Side-chain substitutions in a minibinder directed at a Dongia PAS domain

The target was a PAS domain-containing protein from Dongia, possibly represented here by a single domain. Its site comprised a hydrophobic patch spanning helices, strands and loops, bordered by arginines and aspartates.

Target sequence: MDDLDEHTSITVPTNGNMAGLGDLSALLSMWQERCDADRLPARASFDPLDMRTFLGRIVMFDVLTDPLRFRFRLVGTDWVKQFGFDPTNTFVEDFPRVQSRSFIQKILTRSVTERVPLMVRRSVIINSEYFRYGMLLLPLASDGQKVDVILIGFDFSNS

Starting binder, 63 residues: MKKIKKLMSEEELKEFEDEIRYYFDKWFYGDPSELPTAEEREKGWKLFEMYVKYIDELKEAQK

Predicted complex (target, then binder):
């Protein structure tokens, strides 16, 4: 099944500028509170019950190295409802929608290398319908340095 | 399955949260080789949705 990328914007949100995040600003704040100096938060510092308002809109990726690969670890039920399938435990290279696969690979790689939050707004066309969503990508590192999980909060409010 | 029409006791709520954690902790923290099956994911999400509904109803009842 093919998709057509219509619009994509990418920003680096900061403490002083959370405009455009909507209710994802709370998720960014959770991540920021768990940072320590230059150390990224570990996934162990997040509790699924503390994220109850987001968890259905959360996706977590495992980051594997040598070679760099991304695996869907956790996919929230709202994501499955919006995208129409459950990719849990599959790799991004096997994602069925070609333009989204290419974009996901790029943005996850950028999250690993830049080690900062990334806010994405995308509009794609699937079956002649616009599908608009936001993604807040938050890198996590068990050792504070090497990104091993990417926590993503989705915003479907404009779709 | 718990049906939430009245307040749970503190102990009952803890037991409910513990059951949710049984499914979600290996998903959140576990080794990729031990991730939950499709059946376990379905059960975990059903419990989690019941929990969210209970908390929402509790907050609404406190208005």
């Amino acid at each position: 099944m093919d998709d057509l990328d219509e619009h994509t914007s990418i920003t680096v949100p900061t403490n002083g500028n959370m405009a455009g995040l909507g209710d994802l600003s709370a998720l960014l704040s959770m991540w920021q509170e768990r940072c320590d100096a230059d150390r990224l938060p570990a996934r162990a510092s997040f509790d699924p019950l503390d994220m109850r308002t987001f968890l259905g809109r959360i996706v977590m990726f495992d980051v594997l190295t040598d070679p760099l690969r991304f695996r869907f670890r956790l996919v929230g039920t709202d994501w499955v409802k919006q995208f129409g399938f459950d990719p849990t435990n599959t790799f991004v290279e096997d994602f069925p929608r070609v333009q989204s696969r290419s974009f996901i690979q790029k943005i996850l790689t950028r999250s690993v290398t830049e080690r900062v939050p990334l806010m994405v707004r995308r509009s794609v066309i699937i079956n002649s319908e616009y599908f608009r969503y936001g993604m807040l990508l938050l890198p996590l590192a068990s050792d504070g340095q090497k990104v091993d999980v990417i926590l993503i909060g989705f915003d479907f409010s404009n779709s | 399955m718990k049906k939430i029409k009245k307040l749970m006791s503190e102990e009952e709520l803890k037991e409910f949260e513990d059951e949710i954690r049984y499914y979600f902790d290996k998903w959140f923290y576990g080794d990729p080789s031990e991730l939950p099956t499709a059946e376990e994911r379905e059960k975990g999400w059903k419990l989690f949705e019941m929990y969210v509904k209970y908390i929402d109803e509790l907050k609404e009842a406190q208005k």

All structures and substitution effects were inferred from computational prediction, and none was measured.

The binder presented two helices and their connecting loop. From the first helix, Phe24 and Phe28 lay against target Pro48 and Leu55, with Phe28 also reaching Phe46, Met51, Met60 and Leu74. The loop ran past target Arg71 and Arg73, and the second helix extended from target Asp86 to Arg52. Each variant was made by substituting binder residues in the baseline, the best design up to that point.

1. Modeling suggested that, upon changing phenylalanine 24 to tyrosine, phenylalanine 28 to valine and tryptophan 45 to phenylalanine, the binder lost much of its affinity. Val28 kept target Met60 but no longer reached Phe46, Pro48, Met51, Leu55 or Leu74. Although Tyr24 covered some of these, the short valine plausibly left the patch underfilled.

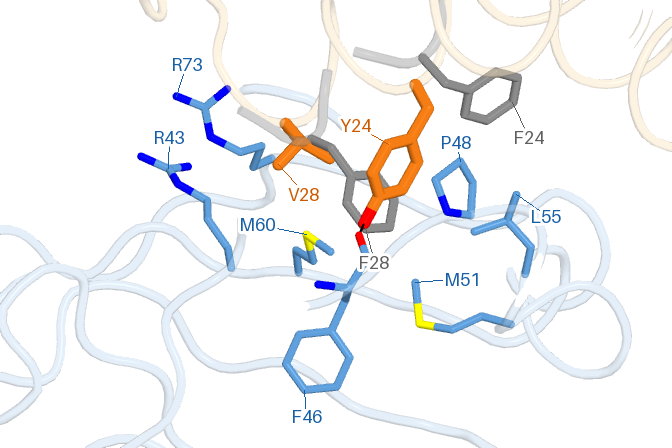
Phenylalanine 28 to valine and phenylalanine 24 to tyrosine near target Pro48 and Met60, with old side chains gray, new ones orange and target residues blue. These views use one predicted model apiece and draw its polar contacts as dashes; the text goes by what most predictions agree on, which may be fewer bonds.

2. The variant combining glutamate 17 to aspartate, glutamate 49 to isoleucine and tyrosine 51 to methionine was predicted to perform far worse than the baseline. Binder Glu17 and Tyr51 had both rested on target Leu49, while binder Glu49 only grazed target Thr77. The variant could not be placed reliably, leaving its contacts unknown.

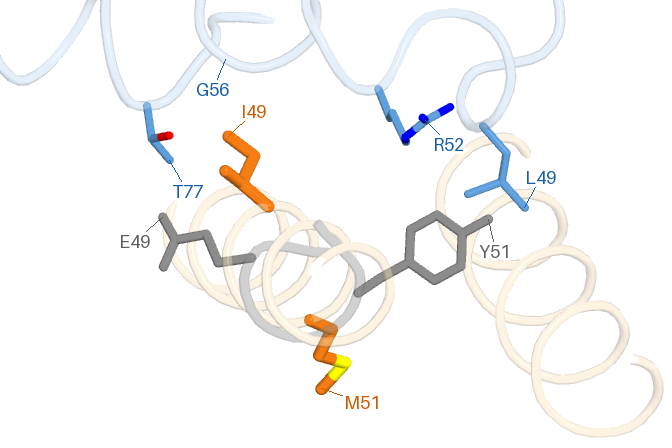
Glutamate 49 to isoleucine and tyrosine 51 to methionine, overlaid on the baseline pose near target Leu49 and Thr77.

3. Together, arginine 21 to glutamine, tyrosine 29 to glutamine and leucine 35 to arginine seemed highly unfavorable to predicted binding. Gln21 reduced a salt bridge with target Asp47 to a hydrogen bond, and Gln29 lost the bond to the target Phe46 backbone. Arg35 paired with target Asp62 but approached Arg71 and Arg73, which may have repelled it.

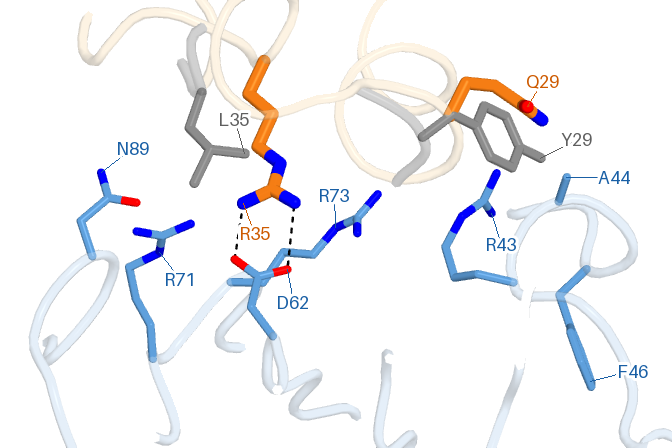
Tyrosine 29 to glutamine and leucine 35 to arginine near target Phe46, Asp62 and Arg73.

4. With glutamate 17 to glycine, glycine 30 to glutamate and lysine 59 to aspartate, the interface was predicted to bind worse. Asp59 turned a like-charge approach to target Arg52 into a salt bridge. That gain was apparently outweighed, as Glu30 lost the loop's backbone hydrogen bond to target Arg73 and Gly17 scarcely met target Leu49.

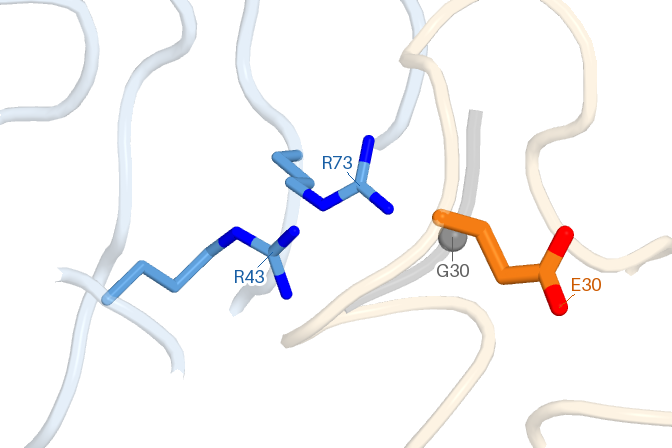
Glycine 30 to glutamate beside target Arg43 and Arg73.

5. Following substitution of tryptophan 45 to phenylalanine and phenylalanine 48 to valine, the modeled complex was less stable. In the second helix, Phe45 retained the tryptophan's partners, whereas Val48 kept target Leu55 but lost Leu49 and Arg52. Binder Tyr29 also parted from target Arg43, and neither substitution could be blamed alone.

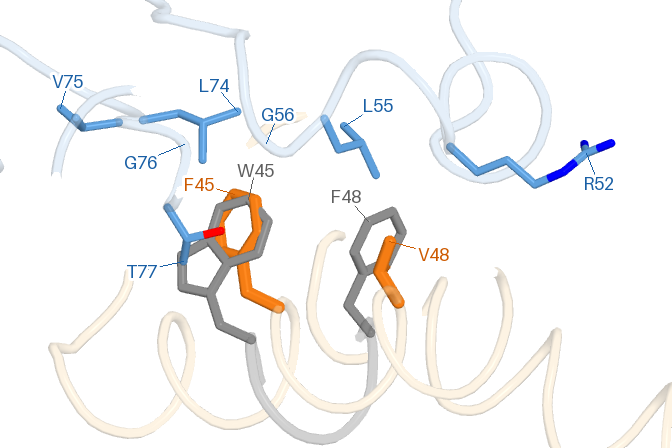
Tryptophan 45 to phenylalanine and phenylalanine 48 to valine near target Arg52, Leu55 and Thr77.

6. Predicted binding after changing phenylalanine 28 to tyrosine, tyrosine 29 to histidine and leucine 35 to alanine was weaker than the baseline's. Tyr28 lost target Phe46, Met51 and Leu55, perhaps because its hydroxyl suited the nonpolar patch poorly. His29 lacked the bond to the target Phe46 backbone, and Ala35 fell short of target Arg73.

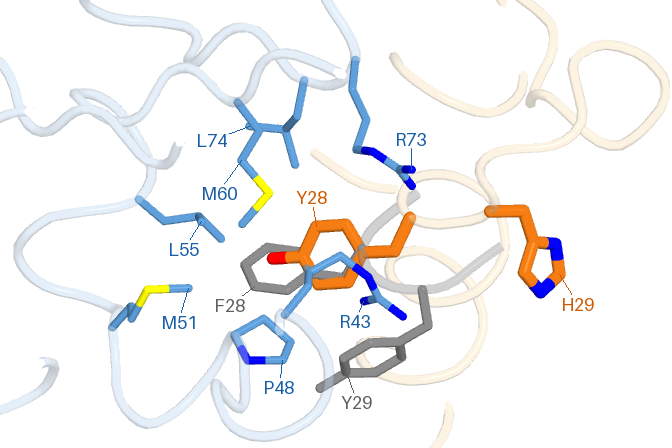
Phenylalanine 28 to tyrosine and tyrosine 29 to histidine near target Arg43, Met51 and Met60.

7. Modeling suggested that, upon changing phenylalanine 24 to tyrosine and glycine 30 to threonine, the binder roughly retained its affinity. Tyr24 gained a hydrogen bond to the target Phe46 backbone and contact with Met51, while Thr30 gave up the backbone bond to target Arg73. The gains and losses may have canceled.

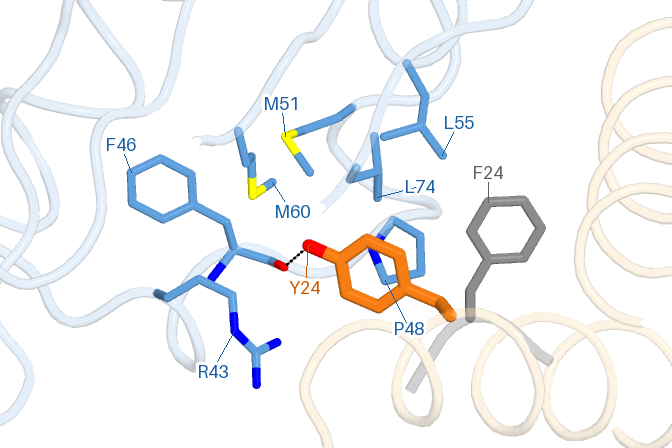
Phenylalanine 24 to tyrosine among target Phe46, Pro48 and Met51.

8. The variant carrying phenylalanine 28 to isoleucine and leucine 35 to asparagine was expected to perform worse than the baseline. Ile28 touched only target Arg43 and Pro48, suggesting again that a short, branched side chain could not span the patch. Asn35 exchanged packing against target Arg73 for a hydrogen bond to Asn89.

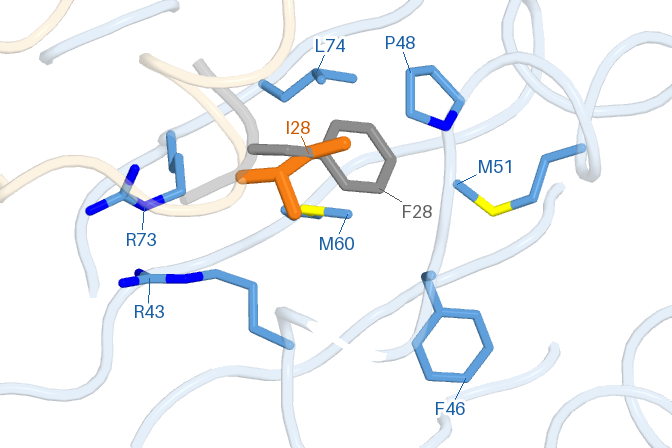
Phenylalanine 28 to isoleucine near target Arg43, Pro48 and Met60.

9. In the model, aspartate 31 to arginine with tyrosine 51 to valine appeared strongly unfavorable to binding. Loop position 31 only brushed target Arg73 before and after, but Val51 lost target Leu49, as did binder Arg21. Uncovering that leucine, or adding positive charge near the target arginine, could have contributed.

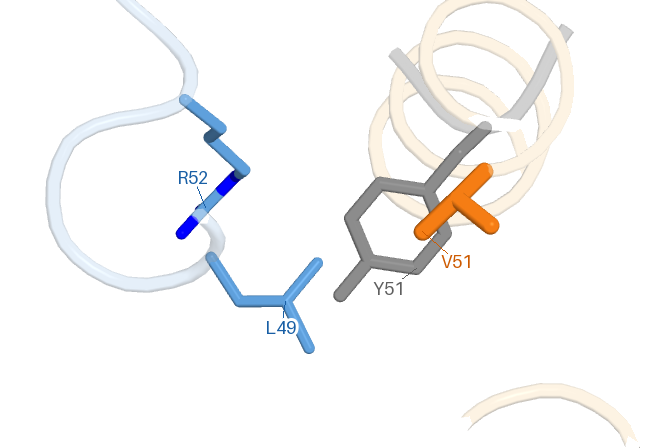
Tyrosine 51 to valine beside target Leu49 and Arg52.

10. For tryptophan 27 to phenylalanine with phenylalanine 28 to methionine, the interface was predicted to bind about as well as before. Phe27 kept its own backbone bond to target Arg73 but lost the side-chain bond. Met28 still reached target Pro48, Met51 and Met60, so a long, flexible hydrophobic residue seemed an adequate replacement for the ring.

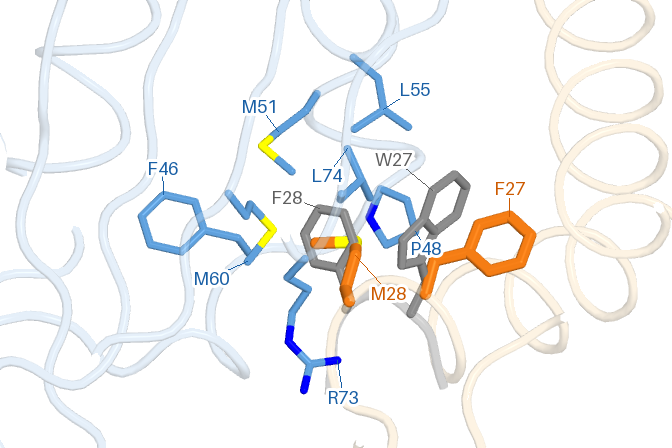
Phenylalanine 28 to methionine and tryptophan 27 to phenylalanine near target Met51, Met60 and Arg73.

11. Following substitution of tryptophan 27 to glutamine, proline 32 to glycine and tryptophan 45 to phenylalanine, the modeled complex was more stable. Gln27 preserved the hydrogen bonding to target Arg73 with less bulk, and Phe45 still covered target Leu55, Gly76 and Thr77. Gly32 replaced packing against target Arg71 with a backbone hydrogen bond, possibly permitted by glycine's flexibility. Their separate contributions were unresolved, and all three passed into the new baseline.

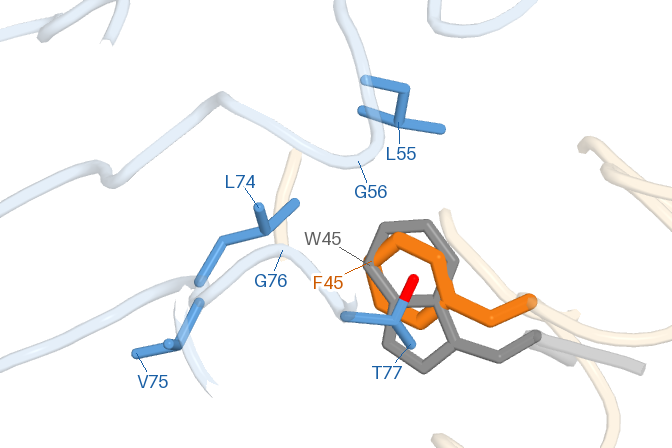
Tryptophan 45 to phenylalanine against target Leu55, Gly76 and Thr77.

12. Computed binding for glutamate 17 to alanine, tyrosine 29 to phenylalanine and leucine 35 to isoleucine was far weaker than that of the new baseline. No dependable arrangement of the complex emerged. Tyr29 had hydrogen-bonded to target Asp47 and the Phe46 backbone, making its lost hydroxyl one possible cause, though packing by Glu17 and Leu35 was also at stake.

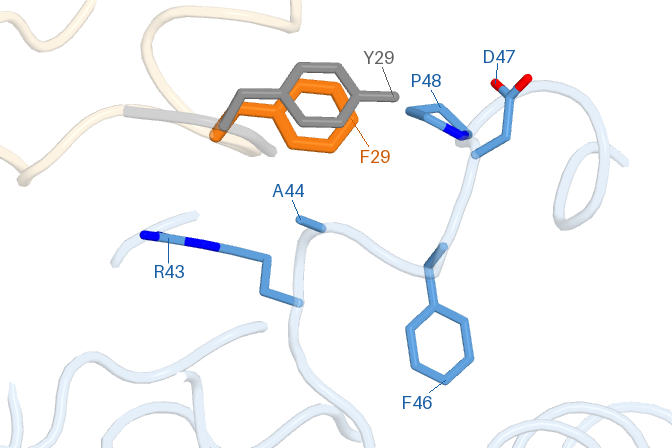
Tyrosine 29 to phenylalanine near target Phe46 and Asp47.

13. Modeling suggested that, upon changing glycine 32 to isoleucine and isoleucine 55 to methionine, the binder suffered a large loss of affinity. Ile32 leaned on target Arg71 without the backbone hydrogen bond, as proline had, consistent with that bond depending on glycine. In the second helix, Met55 largely withdrew from target Arg52.

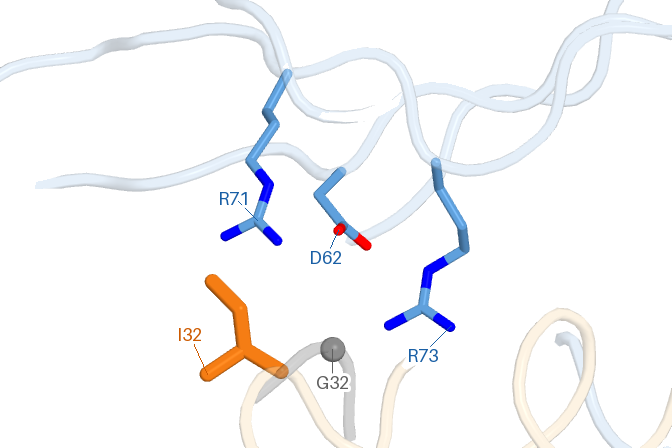
Glycine 32 to isoleucine near target Asp62, Arg71 and Arg73.

14. The variant pairing phenylalanine 48 to valine with isoleucine 55 to glutamate was predicted to perform better than the baseline. Glu55 stayed against target Arg52 and added a salt bridge, while binder Lys59 no longer sat near that like charge. Val48 retained target Arg52 and Leu55. Since valine had accompanied a loss in variant 5, charge pairing was the likelier, though unproven, explanation. Both substitutions were carried forward.

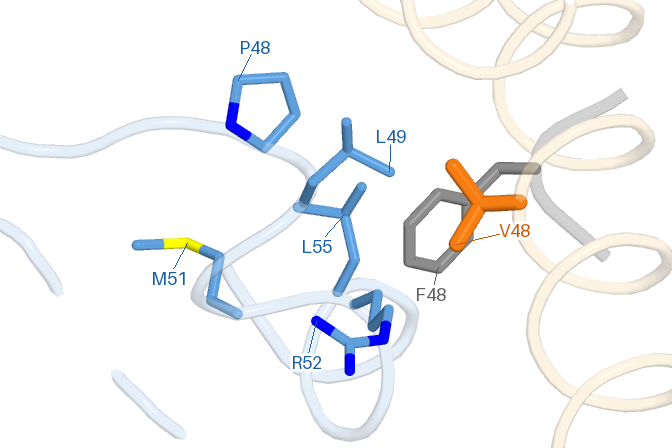
Phenylalanine 48 to valine near target Leu49, Arg52 and Leu55.

15. Placed in this baseline, lysine 26 to glutamate, leucine 35 to tyrosine and tyrosine 51 to asparagine seemed unfavorable to predicted binding. Glu26 kept its backbone bond to target Arg73. Tyr35 hydrogen-bonded to target Asp62 and Arg71, and Asn51 to target Arg52. These additions apparently failed to offset the loss of Gly32's bond to target Arg71 and Tyr51's cover over target Leu49.

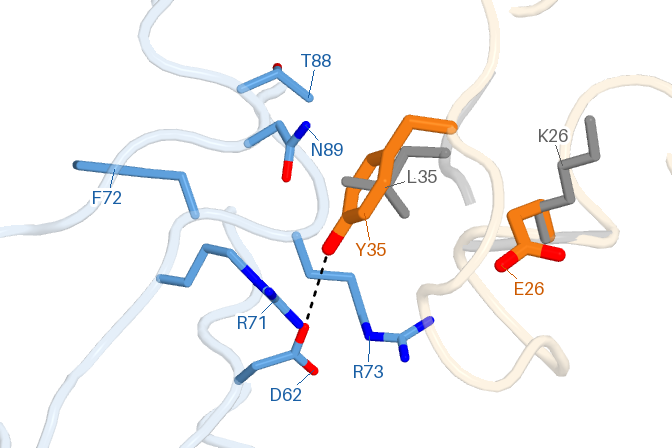
Leucine 35 to tyrosine and lysine 26 to glutamate near target Asp62, Arg71 and Arg73.

16. With glutamine 27 to tryptophan and phenylalanine 45 to lysine, the interface was computed to bind far worse. Lys45 formed a salt bridge with target Asp78 but abandoned Leu55, Leu74 and Gly76, probably a poor exchange for nonpolar burial. The restored Trp27 lacked glutamine's bond to the target Arg73 backbone.

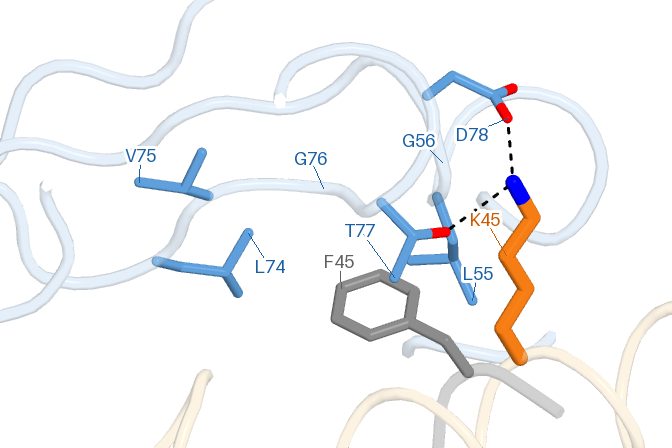
Phenylalanine 45 to lysine near target Leu55, Thr77 and Asp78.

17. Following substitution of aspartate 31 to glutamate and valine 48 to glutamine, the modeled complex was much less stable. Glu31 gained salt bridges to target Arg43 and Arg73, and Gln48 bonded to the target Arg52 backbone, so the new contacts did not explain the decline. Burying an amide against target Leu55 may have been costly, and binder Tyr29 lost its bond to target Asp47.

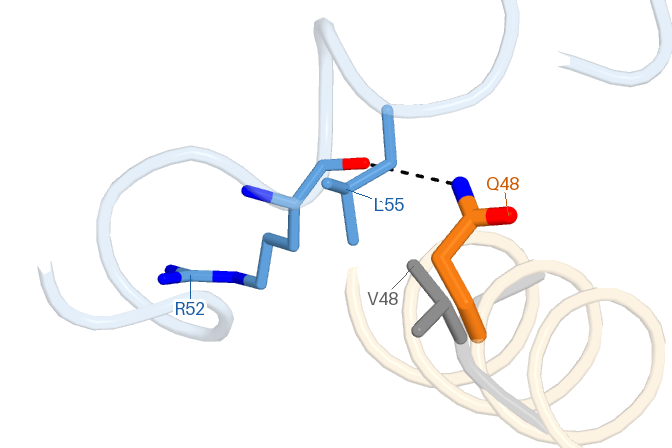
Valine 48 to glutamine beside target Arg52 and Leu55.

18. Expected binding for phenylalanine 28 to isoleucine with arginine 41 to lysine was weaker than the baseline's. Lys41 kept the salt bridge to target Asp86 and added hydrogen bonds to Val75 and Thr88. Of the phenylalanine's broad packing, however, Ile28 retained only target Pro48, echoing variant 8.

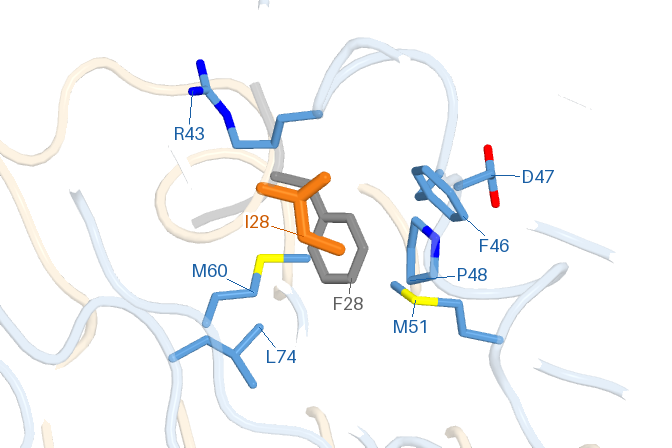
Phenylalanine 28 to isoleucine among target Pro48, Met51, Met60 and Leu74.

19. Modeling suggested that, upon changing arginine 41 to lysine, phenylalanine 45 to methionine and glutamate 55 to asparagine, affinity fell sharply. Lys41 made the same contacts as in the preceding variant. Met45 lost target Leu74 and Gly76 while gaining Gly56, and neutral Asn55 forfeited the salt bridge with target Arg52. Poorer packing and lost charge pairing may both have mattered.

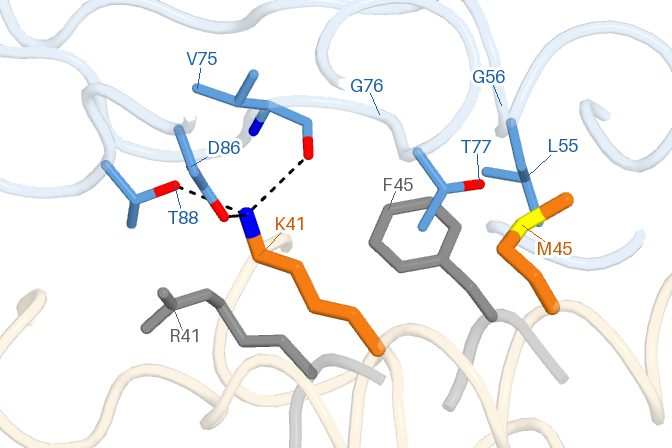
Phenylalanine 45 to methionine and arginine 41 to lysine near target Leu55, Gly76 and Asp86.

The best design overall was variant 14, which was predicted to bind far better than the starting binder. It carried tryptophan 27 to glutamine, proline 32 to glycine, tryptophan 45 to phenylalanine, phenylalanine 48 to valine and isoleucine 55 to glutamate.

Final binder: MKKIKKLMSEEELKEFEDEIRYYFDKQFYGDGSELPTAEEREKGFKLVEMYVKYEDELKEAQK

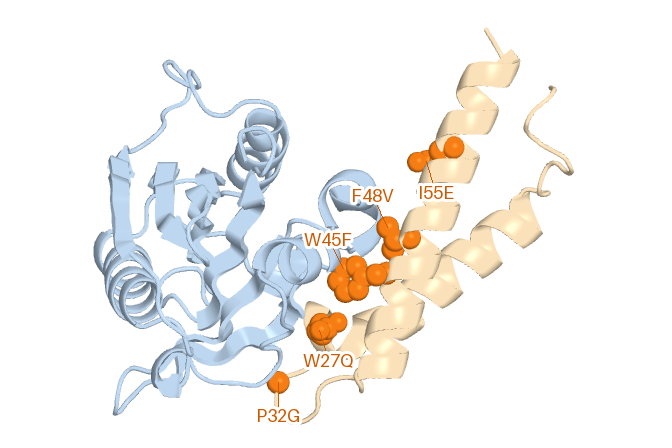
The final complex, with the target pale blue, the binder pale orange and side chains differing from the start as orange spheres.

Because substitutions were always combined, preferences at single positions remained inferences. The predictions favored a hydrophobic center, with binder Phe28 spanning target Pro48, Met51, Met60 and Leu74, an aromatic residue at 24, and Phe45 and Val48 against target Leu55. Around it they favored binder Tyr51 over target Leu49, Tyr29 bonded to target Phe46 and Asp47, and Gln27, Gly30 and Gly32 hydrogen-bonded along target Arg71 and Arg73. At the rim, binder Arg21, Arg41 and Glu55 complemented target Asp47, Asp86 and Arg52, respectively.

The predictions argued against valine, isoleucine or tyrosine at binder position 28, where methionine appeared tolerable, against polar side chains at 45 and 48, and against replacing Tyr29, Leu35 or Tyr51. Extra salt bridges and hydrogen bonds generally did not improve predicted binding when hydrophobic packing or the loop's backbone bonds were lost along the way.